# Designing an antibody Fv against SdhE

The target is the FAD assembly factor SdhE from Alphaproteobacteria: MTSEKLSNRARRLIYQASYTGMKETDLLLGHFAKVHLPDLNDNELDDFEALLKVGDPIIYAWVMEKEPVPMHYNTRVFQLIKKFKKI

The starting Fv, numbered sequentially along each chain: VH: EVQLVESGGGVVQPGGSLRLSCVASGFTFSDYDMNWVRQAPGKGLEWVAFVMGGRNNKYYAESVRGRFTISRDDSKNTVFLQMDSLRPEDTAIYYCAKGPNPYDDDGELGSFEHWGQGTLVTVSS VL: QSALTQPASVSGSPGQSITISCTGTTSDIGFYTFISWYQQHPGKAPKAIIFDEDERPSGISNRFSGSKFGNTASLTISGLQAEDEADYYCAALASNSEWLFGGGTKVTVL

Co-folded model of the target and the binder:
């Protein structure tokens, strides 16, 4: 993959993130993915993909701190999402 | 080969209802996003709605929100468009379009990969 | 009004190259990279010719190329042939997750 073009995996994950099911989550995760996924390594992409599989209401509750995030989802990627939300 | 066959179009008065169907073959239907895109006579294309593969998440253009309902039946390889409170501006050919498989890294993410022949909806008094 | 602006028509002679523009706002076309182009012959359904700004589906001639700079996507048809006479539409995924189409461009081969 060249620096001029997104990997197919990153492009797929950006697409998935833009259609998570709730408008608030679509905007948060889709915009986060567009900005950050090009700079993530494969392990961080794995972490993001795992978050997407958990599902909208749960991810949103974690990001808004309405529920505590379990340790194995409390990754660098999750912390970047929380920082992105506060901006 | 991918085939999409729309049906259910017809002539209806303003305020009426129609239900469109699109039967798909040639691919694993449940994996793919499915779309409705319409084209008024002599005019351009307009995205109407889509339903995700694998999930039942649904999205609508603002012009049809609250009046149209998309749904799918994966056991019959069929996507539906229920159109209520029809208006003259809904007059168009309605195309069923196969979208991407969002779980395939090598997939084409162009959204409207294969199109059916269309079915005509005319809303006229 | 269409969120994405295309010229109403473009013409060229056989063997020449033509370019069709597709312009919108940053939020409509400039945010994501999911930009595609469709060819539609009279009486026929549209056919995808470019996806992801510049990729060609299998079976599409390399005479068709796509690009994007800023908020303008472009479709270029090189080696223009009679069968290229058709309507061409751009589409983009907007930042609000809705798909937008351009108004269409009629290509005439002289």
């Amino acid at each position: 993959m060249t620096s001029e073009k997104l990997s197919n995996r990153a492009r797929r994950l950006i697409y998935q993130a833009s259609y998570t099911g709730m408008k608030e989550t679509d905007l948060l995760l889709g915009h986060f993915a567009k900005v950050h996924l090009p700079d993530l390594n494969d392990n961080e992409l794995d972490d993001f993909e795992a978050l997407l599989k958990v599902g909208d209401p749960i991810i949103y509750a974690w990001v808004m701190e309405k529920e505590p995030v379990p340790m194995h989802y409390n990754t660098r990627v999750f912390q970047l999402i929380k920082k992105f939300k506060k901006i | 080969e991918v085939q999409l066959v729309e049906s259910g179009g017809g002539v209806v008065q303003p305020g009426g209802s129609l239900r469109l169907s699109c039967v798909a073959s040639g691919f694993t239907f449940s994996d793919y996003d499915m779309n409705w895109v319409r084209q008024a006579p002599g005019k351009g294309l307009e995205w109407v709605a889509f339903v995700m593969g694998g999930r039942n998440n649904k999205y609508y253009a603002e012009s049809v929100r609250g009046r149209f309902t998309i749904s799918r039946d994966d056991s019959k390889n069929t996507v539906f468009l229920q159109m209520d409170s029809l208006r003259p501006e809904d007059t168009a050919i309605y195309y069923c379009a196969k979208g991407p498989n969002p779980y395939d890294d090598d997939g084409e993410l162009g959204s409207f990969e294969h199109w059916g022949q269309g079915t005509l909806v005319t809303v006229s008094s | 009004q269409s969120a994405l602006t295309q010229p109403a028509s473009v013409s060229g002679s056989p063997g020449q190259s033509i370019t069709i523009s597709c312009t919108g706002t940053t939020s409509d076309i400039g945010f994501y990279t999911f930009i595609s182009w469709y060819q539609q012959h009279p009486g026929k359904a549209p056919k995808a010719i470019i996806f992801d700004e510049d990729e060609r589906p299998s079976g599409i001639s390399n005479r068709f190329s796509g690009s994007k700079f800023g908020n303008t996507a472009s479709l270029t048809i090189s080696g223009l042939q009679a069968e290229d006479e058709a309507d061409y539409y751009c589409a983009a995924l907007a930042s609000n997750s809705e798909w937008l189409f351009g108004g269409g461009t009629k290509v005439t081969v002289l």

All structures and binding outcomes here are computed predictions, not measurements.

## Design 1

Problem: Would light Tyr32Leu with light Asn96Glu make a stronger or a weaker candidate?

Solution: Weaker, the prediction says. In CDR-L1, Tyr32 lies against target Ile14, Ser18, Gly30 and Lys34, while the smaller leucine holds no steady contact. Glu96 in CDR-L3 gains contact with target Leu27, so the missing ring is the likelier cause. The starting design remains the running best.

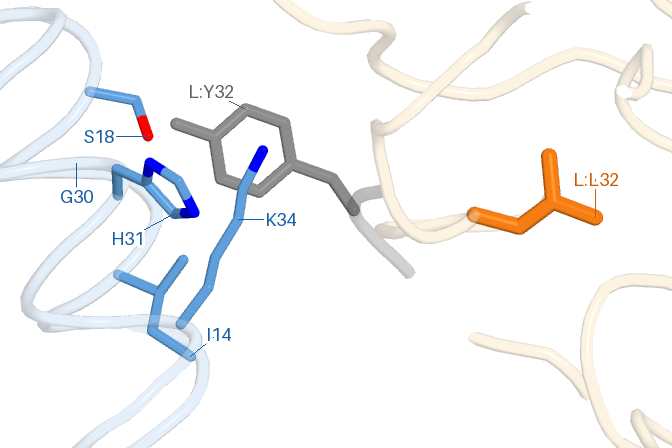
Light Tyr32Leu near target Ile14, Ser18, Gly30 and Lys34, with the old side chain gray, the new one orange and target residues blue. Here and below, any dashes link polar atoms that lie close in one sampled model; only those that persist from model to model count as bonds in the text.

## Design 2

Problem: Does heavy Tyr103Asp with heavy Ser111Thr bind more tightly than the running best?

Solution: Yes, it is predicted to. In CDR-H3, Tyr103 only rests against target Gln16, whereas Asp103 hydrogen-bonds to it, a good use of a carboxylate beside an amide. Position 111 has no steady contact either way. Credit cannot be divided, and both substitutions carry forward.

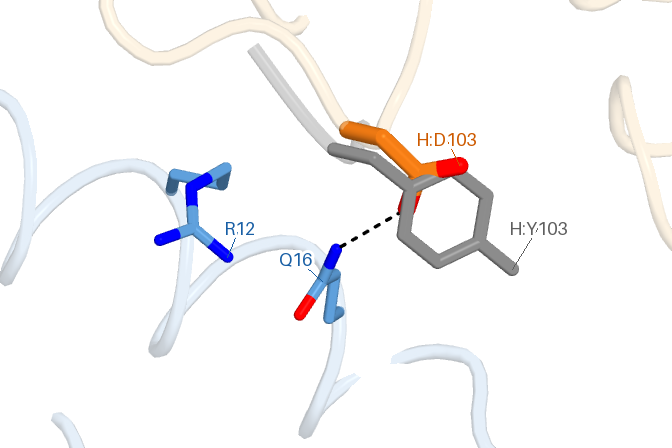
Heavy Tyr103Asp near target Arg12 and Gln16.

## Design 3

Problem: What is the binding outcome of light Ser95Val?

Solution: No meaningful shift is predicted. This CDR-L3 position trades a backbone hydrogen bond to target His31 for nonpolar contact with the same residue, apparently an even exchange. Serine stays.

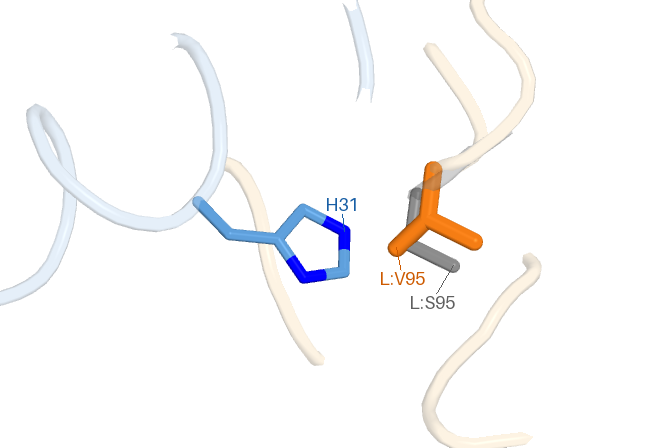
Light Ser95Val beside target His31.

## Design 4

Problem: What would you expect heavy Asp104Asn to do to binding, if anything?

Solution: Probably weaken it. Both side chains only graze target Arg12, so direct contacts explain little. Removing a negative charge near this arginine-rich helix may cost longer-range attraction. Aspartate stays.

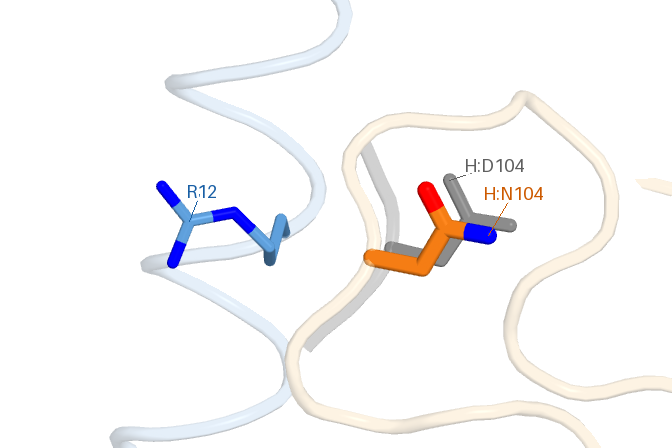
Heavy Asp104Asn near target Arg12.

## Design 5

Problem: Would heavy Gly110Ser with light Ser95Thr be a step backward?

Solution: Yes, modelled binding worsens. Gly110 in CDR-H3 brushes target Tyr15, but serine makes no steady contact, and nearby heavy Asp105 loses touch with target Asn8 and Arg9. Thr95 leans on target His31 without the backbone hydrogen bond. Neither is kept.

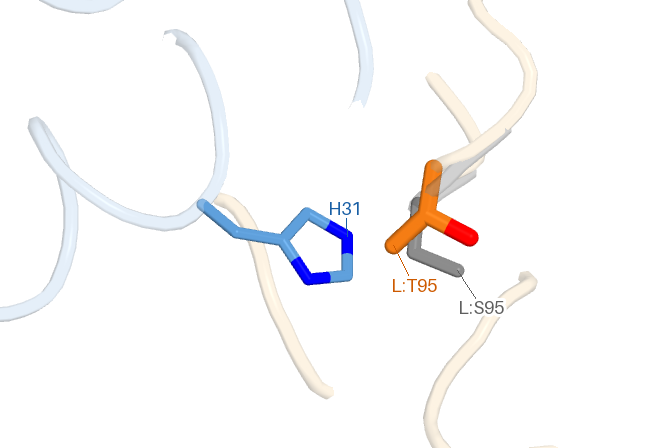
Light Ser95Thr beside target His31.

## Design 6

Problem: Would light Ser95Thr alone make a stronger or a weaker candidate?

Solution: Neither; it is predicted to be equivalent and is not adopted. Like valine, threonine replaces the hydrogen bond to target His31 with close contact. That points to heavy Gly110Ser as the liability in Design 5.

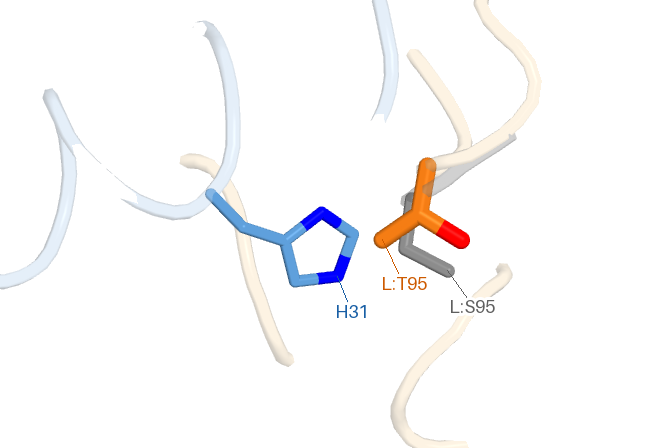
Light Ser95Thr, made alone, beside target His31.

## Design 7

Problem: Does heavy Gly110Phe bind more tightly than the running best?

Solution: No; predicted binding is far weaker. The ring finds no steady partner, and heavy Asn57 loses its contacts with target Tyr19 and Gly21. CDR-H3 may need glycine's small size or backbone freedom here. Glycine stays.

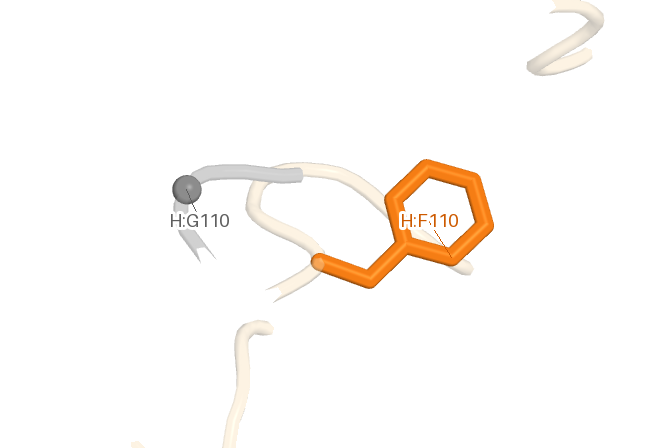
Heavy Gly110Phe, with the old binder laid onto the new pose and no target residue close enough to draw.

## Design 8

Problem: What does heavy Phe29Val do to binding?

Solution: It brings a predicted improvement and joins the running best. Neither residue at this CDR-H1 position has a steady target contact, so the reason is unclear. Heavy Met52 newly reaches target Gln16, perhaps because the neighbouring loops settle differently.

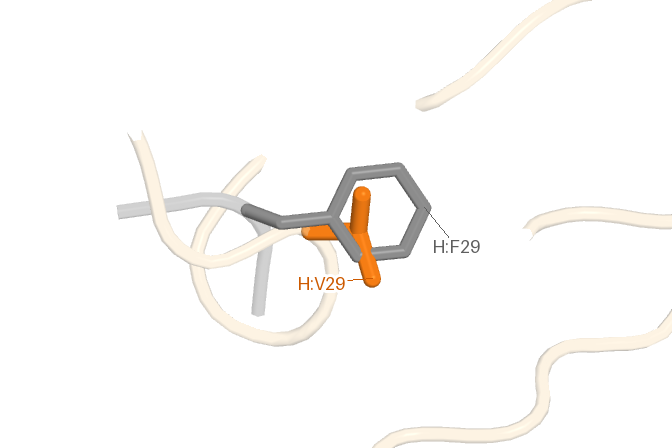
Heavy Phe29Val, with no target residue close enough to draw.

## Design 9

Problem: How would you expect heavy Asn57Arg with light Phe31Tyr to affect binding?

Solution: They probably weaken it. Arg57 in CDR-H2 keeps asparagine's contacts with target Tyr19 and Gly21 and adds a backbone partner in Thr20. Tyr31 adds a hydrogen bond to target His31 but loses the backbone bond to Lys34. The contacts do not settle which substitution hurts, and both are dropped.

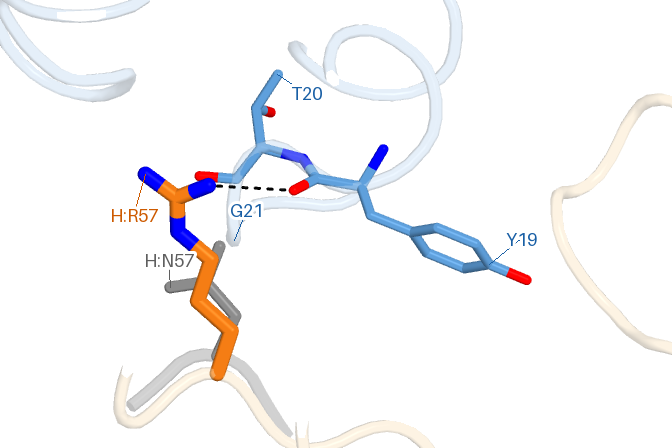
Heavy Asn57Arg beside target Tyr19, Thr20 and Gly21.

## Design 10

Problem: Would light Trp99Ile set this binder back?

Solution: Yes, predicted binding is far worse, and the binder can no longer be placed reliably. Trp99 in CDR-L3 hydrogen-bonds to target Tyr19. Isoleucine cannot, and it also lacks the broad ring that may shape the pocket around that tyrosine. Tryptophan stays.

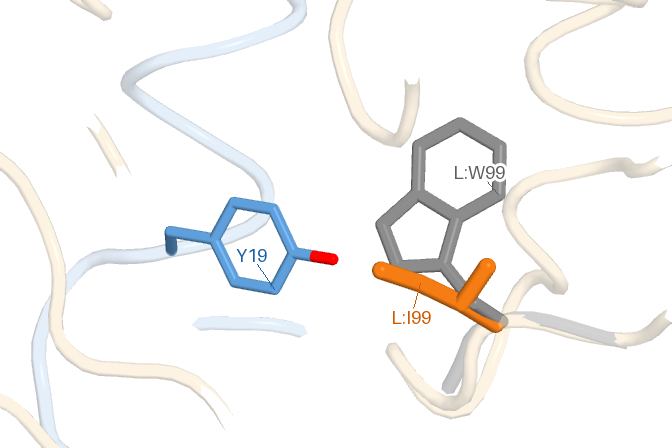
Light Trp99Ile near target Tyr19, with the variant laid onto the earlier design's pose.

## Design 11

Problem: Would light Leu93Met make a stronger or a weaker candidate?

Solution: Stronger, by prediction, and it carries forward. Leu93 in CDR-L3 touches only target Tyr19, while the longer, flexible methionine also reaches Tyr15, plausibly filling space between the rings. Light Tyr32 also gains hydrogen bonds to target Ser18 and the Gly30 backbone.

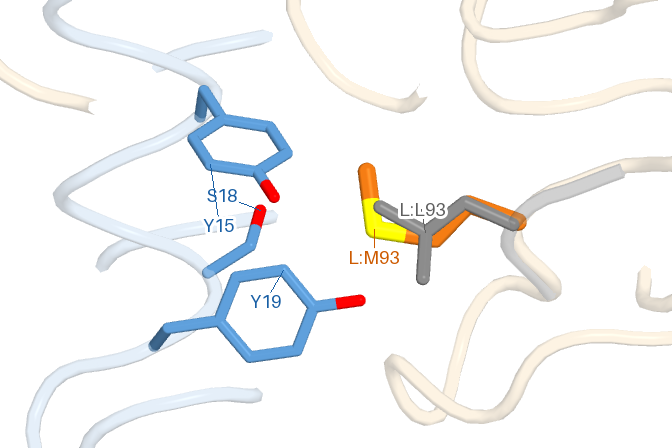
Light Leu93Met near target Tyr15, Ser18 and Tyr19.

## Design 12

Problem: Does heavy Tyr59Phe with heavy Asp105Leu bind more tightly than the running best?

Solution: No; computed binding is weaker. Without its hydroxyl, position 59 in CDR-H2 still touches target Tyr19 but loses hydrogen bonds to Asp26 and the backbone of Thr20 and Gly21. Leu105 stays against target Arg12 but gives up the salt bridge. Either loss could matter, and neither substitution is kept.

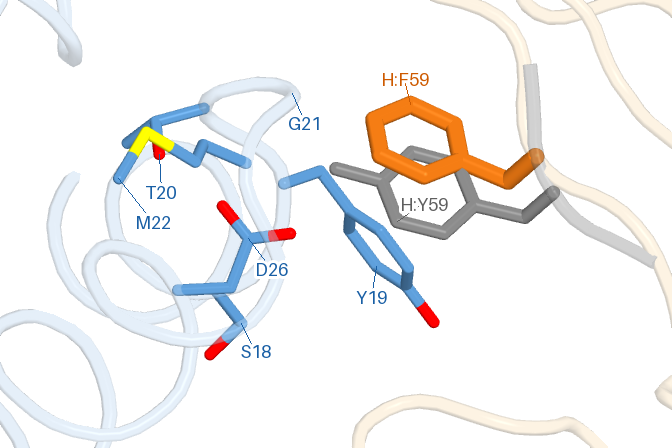
Heavy Tyr59Phe near target Tyr19, Thr20, Gly21 and Asp26.

## Design 13

Problem: What is the binding outcome of heavy Asp105Thr with light Asp54Glu?

Solution: No real change is predicted. Thr105 replaces the salt bridge to target Arg12 with a hydrogen bond, and Glu54 in CDR-L2 preserves the salt bridge to target Lys5. A neutral polar residue may therefore suffice at 105. The running best stands.

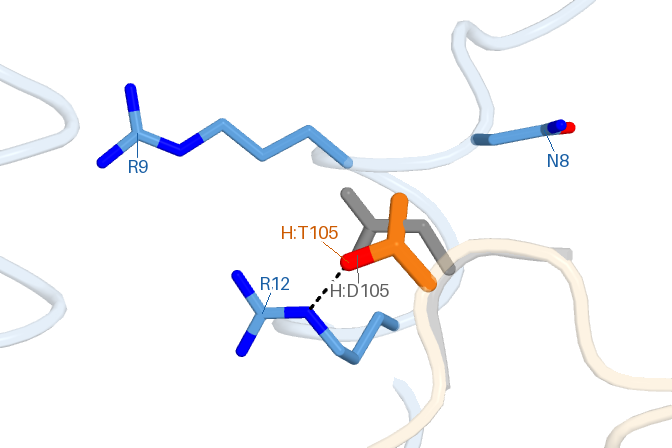
Heavy Asp105Thr near target Asn8, Arg9 and Arg12.

## Design 14

Problem: What would you expect from light Phe31Trp with light Tyr32Asp?

Solution: Probably weaker binding, so both are dropped. Phe31 lies against target His31 and Lys34, and Tyr32 spans Ile14, Ser18, Gly30 and Lys34. Neither replacement holds a steady contact. Tryptophan may be too bulky, and aspartate too short and polar.

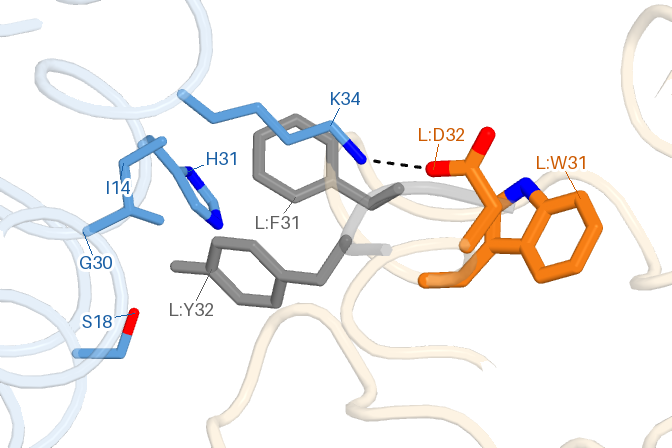
Light Phe31Trp and Tyr32Asp near target Ile14, Ser18, Gly30, His31 and Lys34.

## Design 15

Problem: Would heavy Asp33Tyr with heavy Gly110Asp be a step backward?

Solution: Yes, a large one in the prediction, and neither is kept. Tyr33 in CDR-H1 touches target Tyr15 and Tyr19 but loses aspartate's hydrogen bond to Tyr15, while Asp110 has no steady contact. The pose shifts, and heavy Met52 loses target Tyr15, Gln16 and Tyr19. Crowding at 33 is plausible, though earlier designs also implicate losing Gly110.

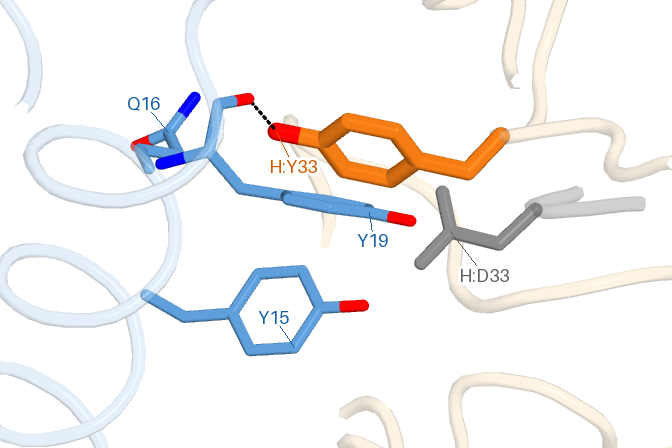
Heavy Asp33Tyr near target Tyr15, Gln16 and Tyr19.

## Design 16

Problem: Would light Phe31Ile make a stronger or a weaker candidate?

Solution: Weaker, as modelled. Isoleucine loses the ring's contacts with target His31 and Lys34, and neighbouring light Tyr32 lets go of target Ile14 and Ser18. Hydrophobicity alone seems insufficient here. Phenylalanine stays.

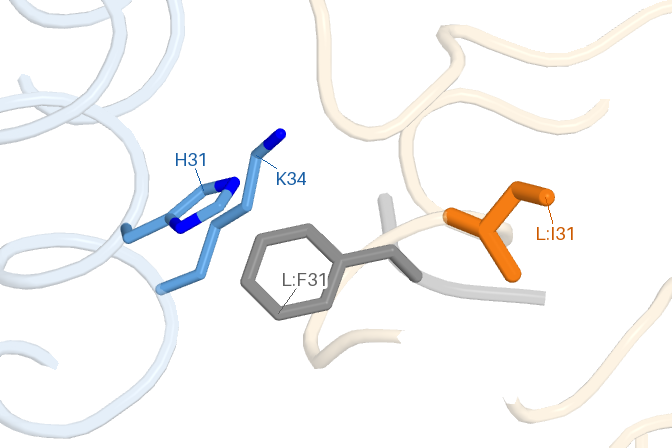
Light Phe31Ile near target His31 and Lys34.

## What this target wants

The overall best is Design 11, predicted to bind far better than the start. It carries heavy Phe29Val, Tyr103Asp and Ser111Thr, and light Leu93Met: VH: EVQLVESGGGVVQPGGSLRLSCVASGFTVSDYDMNWVRQAPGKGLEWVAFVMGGRNNKYYAESVRGRFTISRDDSKNTVFLQMDSLRPEDTAIYYCAKGPNPDDDDGELGTFEHWGQGTLVTVSS VL: QSALTQPASVSGSPGQSITISCTGTTSDIGFYTFISWYQQHPGKAPKAIIFDEDERPSGISNRFSGSKFGNTASLTISGLQAEDEADYYCAAMASNSEWLFGGGTKVTVL

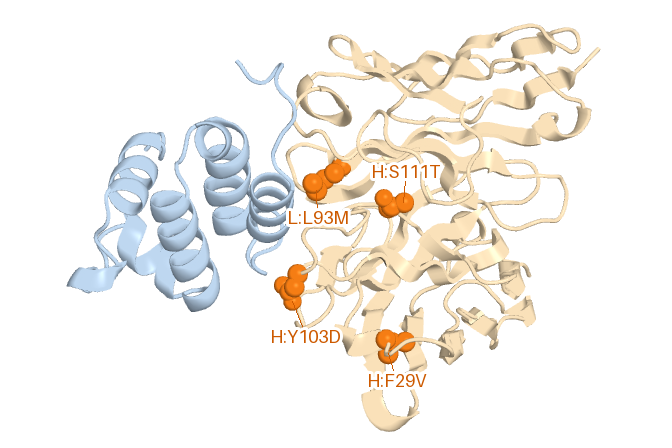
The final complex, with the target pale blue, the binder pale orange and side chains that differ from the start as orange spheres.

The predictions favor enclosing target Tyr15 and Tyr19 with nonpolar side chains, including heavy Phe50, heavy Met52 and light Met93. Hydrogen bonds from heavy Asp33, heavy Tyr59 and light Trp99 complete this core. Light Phe31 and Tyr32 supply rings that suit the target helices around Ile14, His31 and Lys34.

Along the target's basic first helix and the loop before it, the predictions favor acidic or polar partners: aspartates at heavy 103 and 104, aspartate or threonine at heavy 105, and carboxylates at light 52, 54 and 55. Light 95 tolerates serine, threonine or valine, and heavy 29 does better with valine than phenylalanine.

They argue against replacing heavy Gly110, removing the charge at heavy 104, or exchanging the aromatics at light 31, 32 and 99, even for other hydrophobic residues.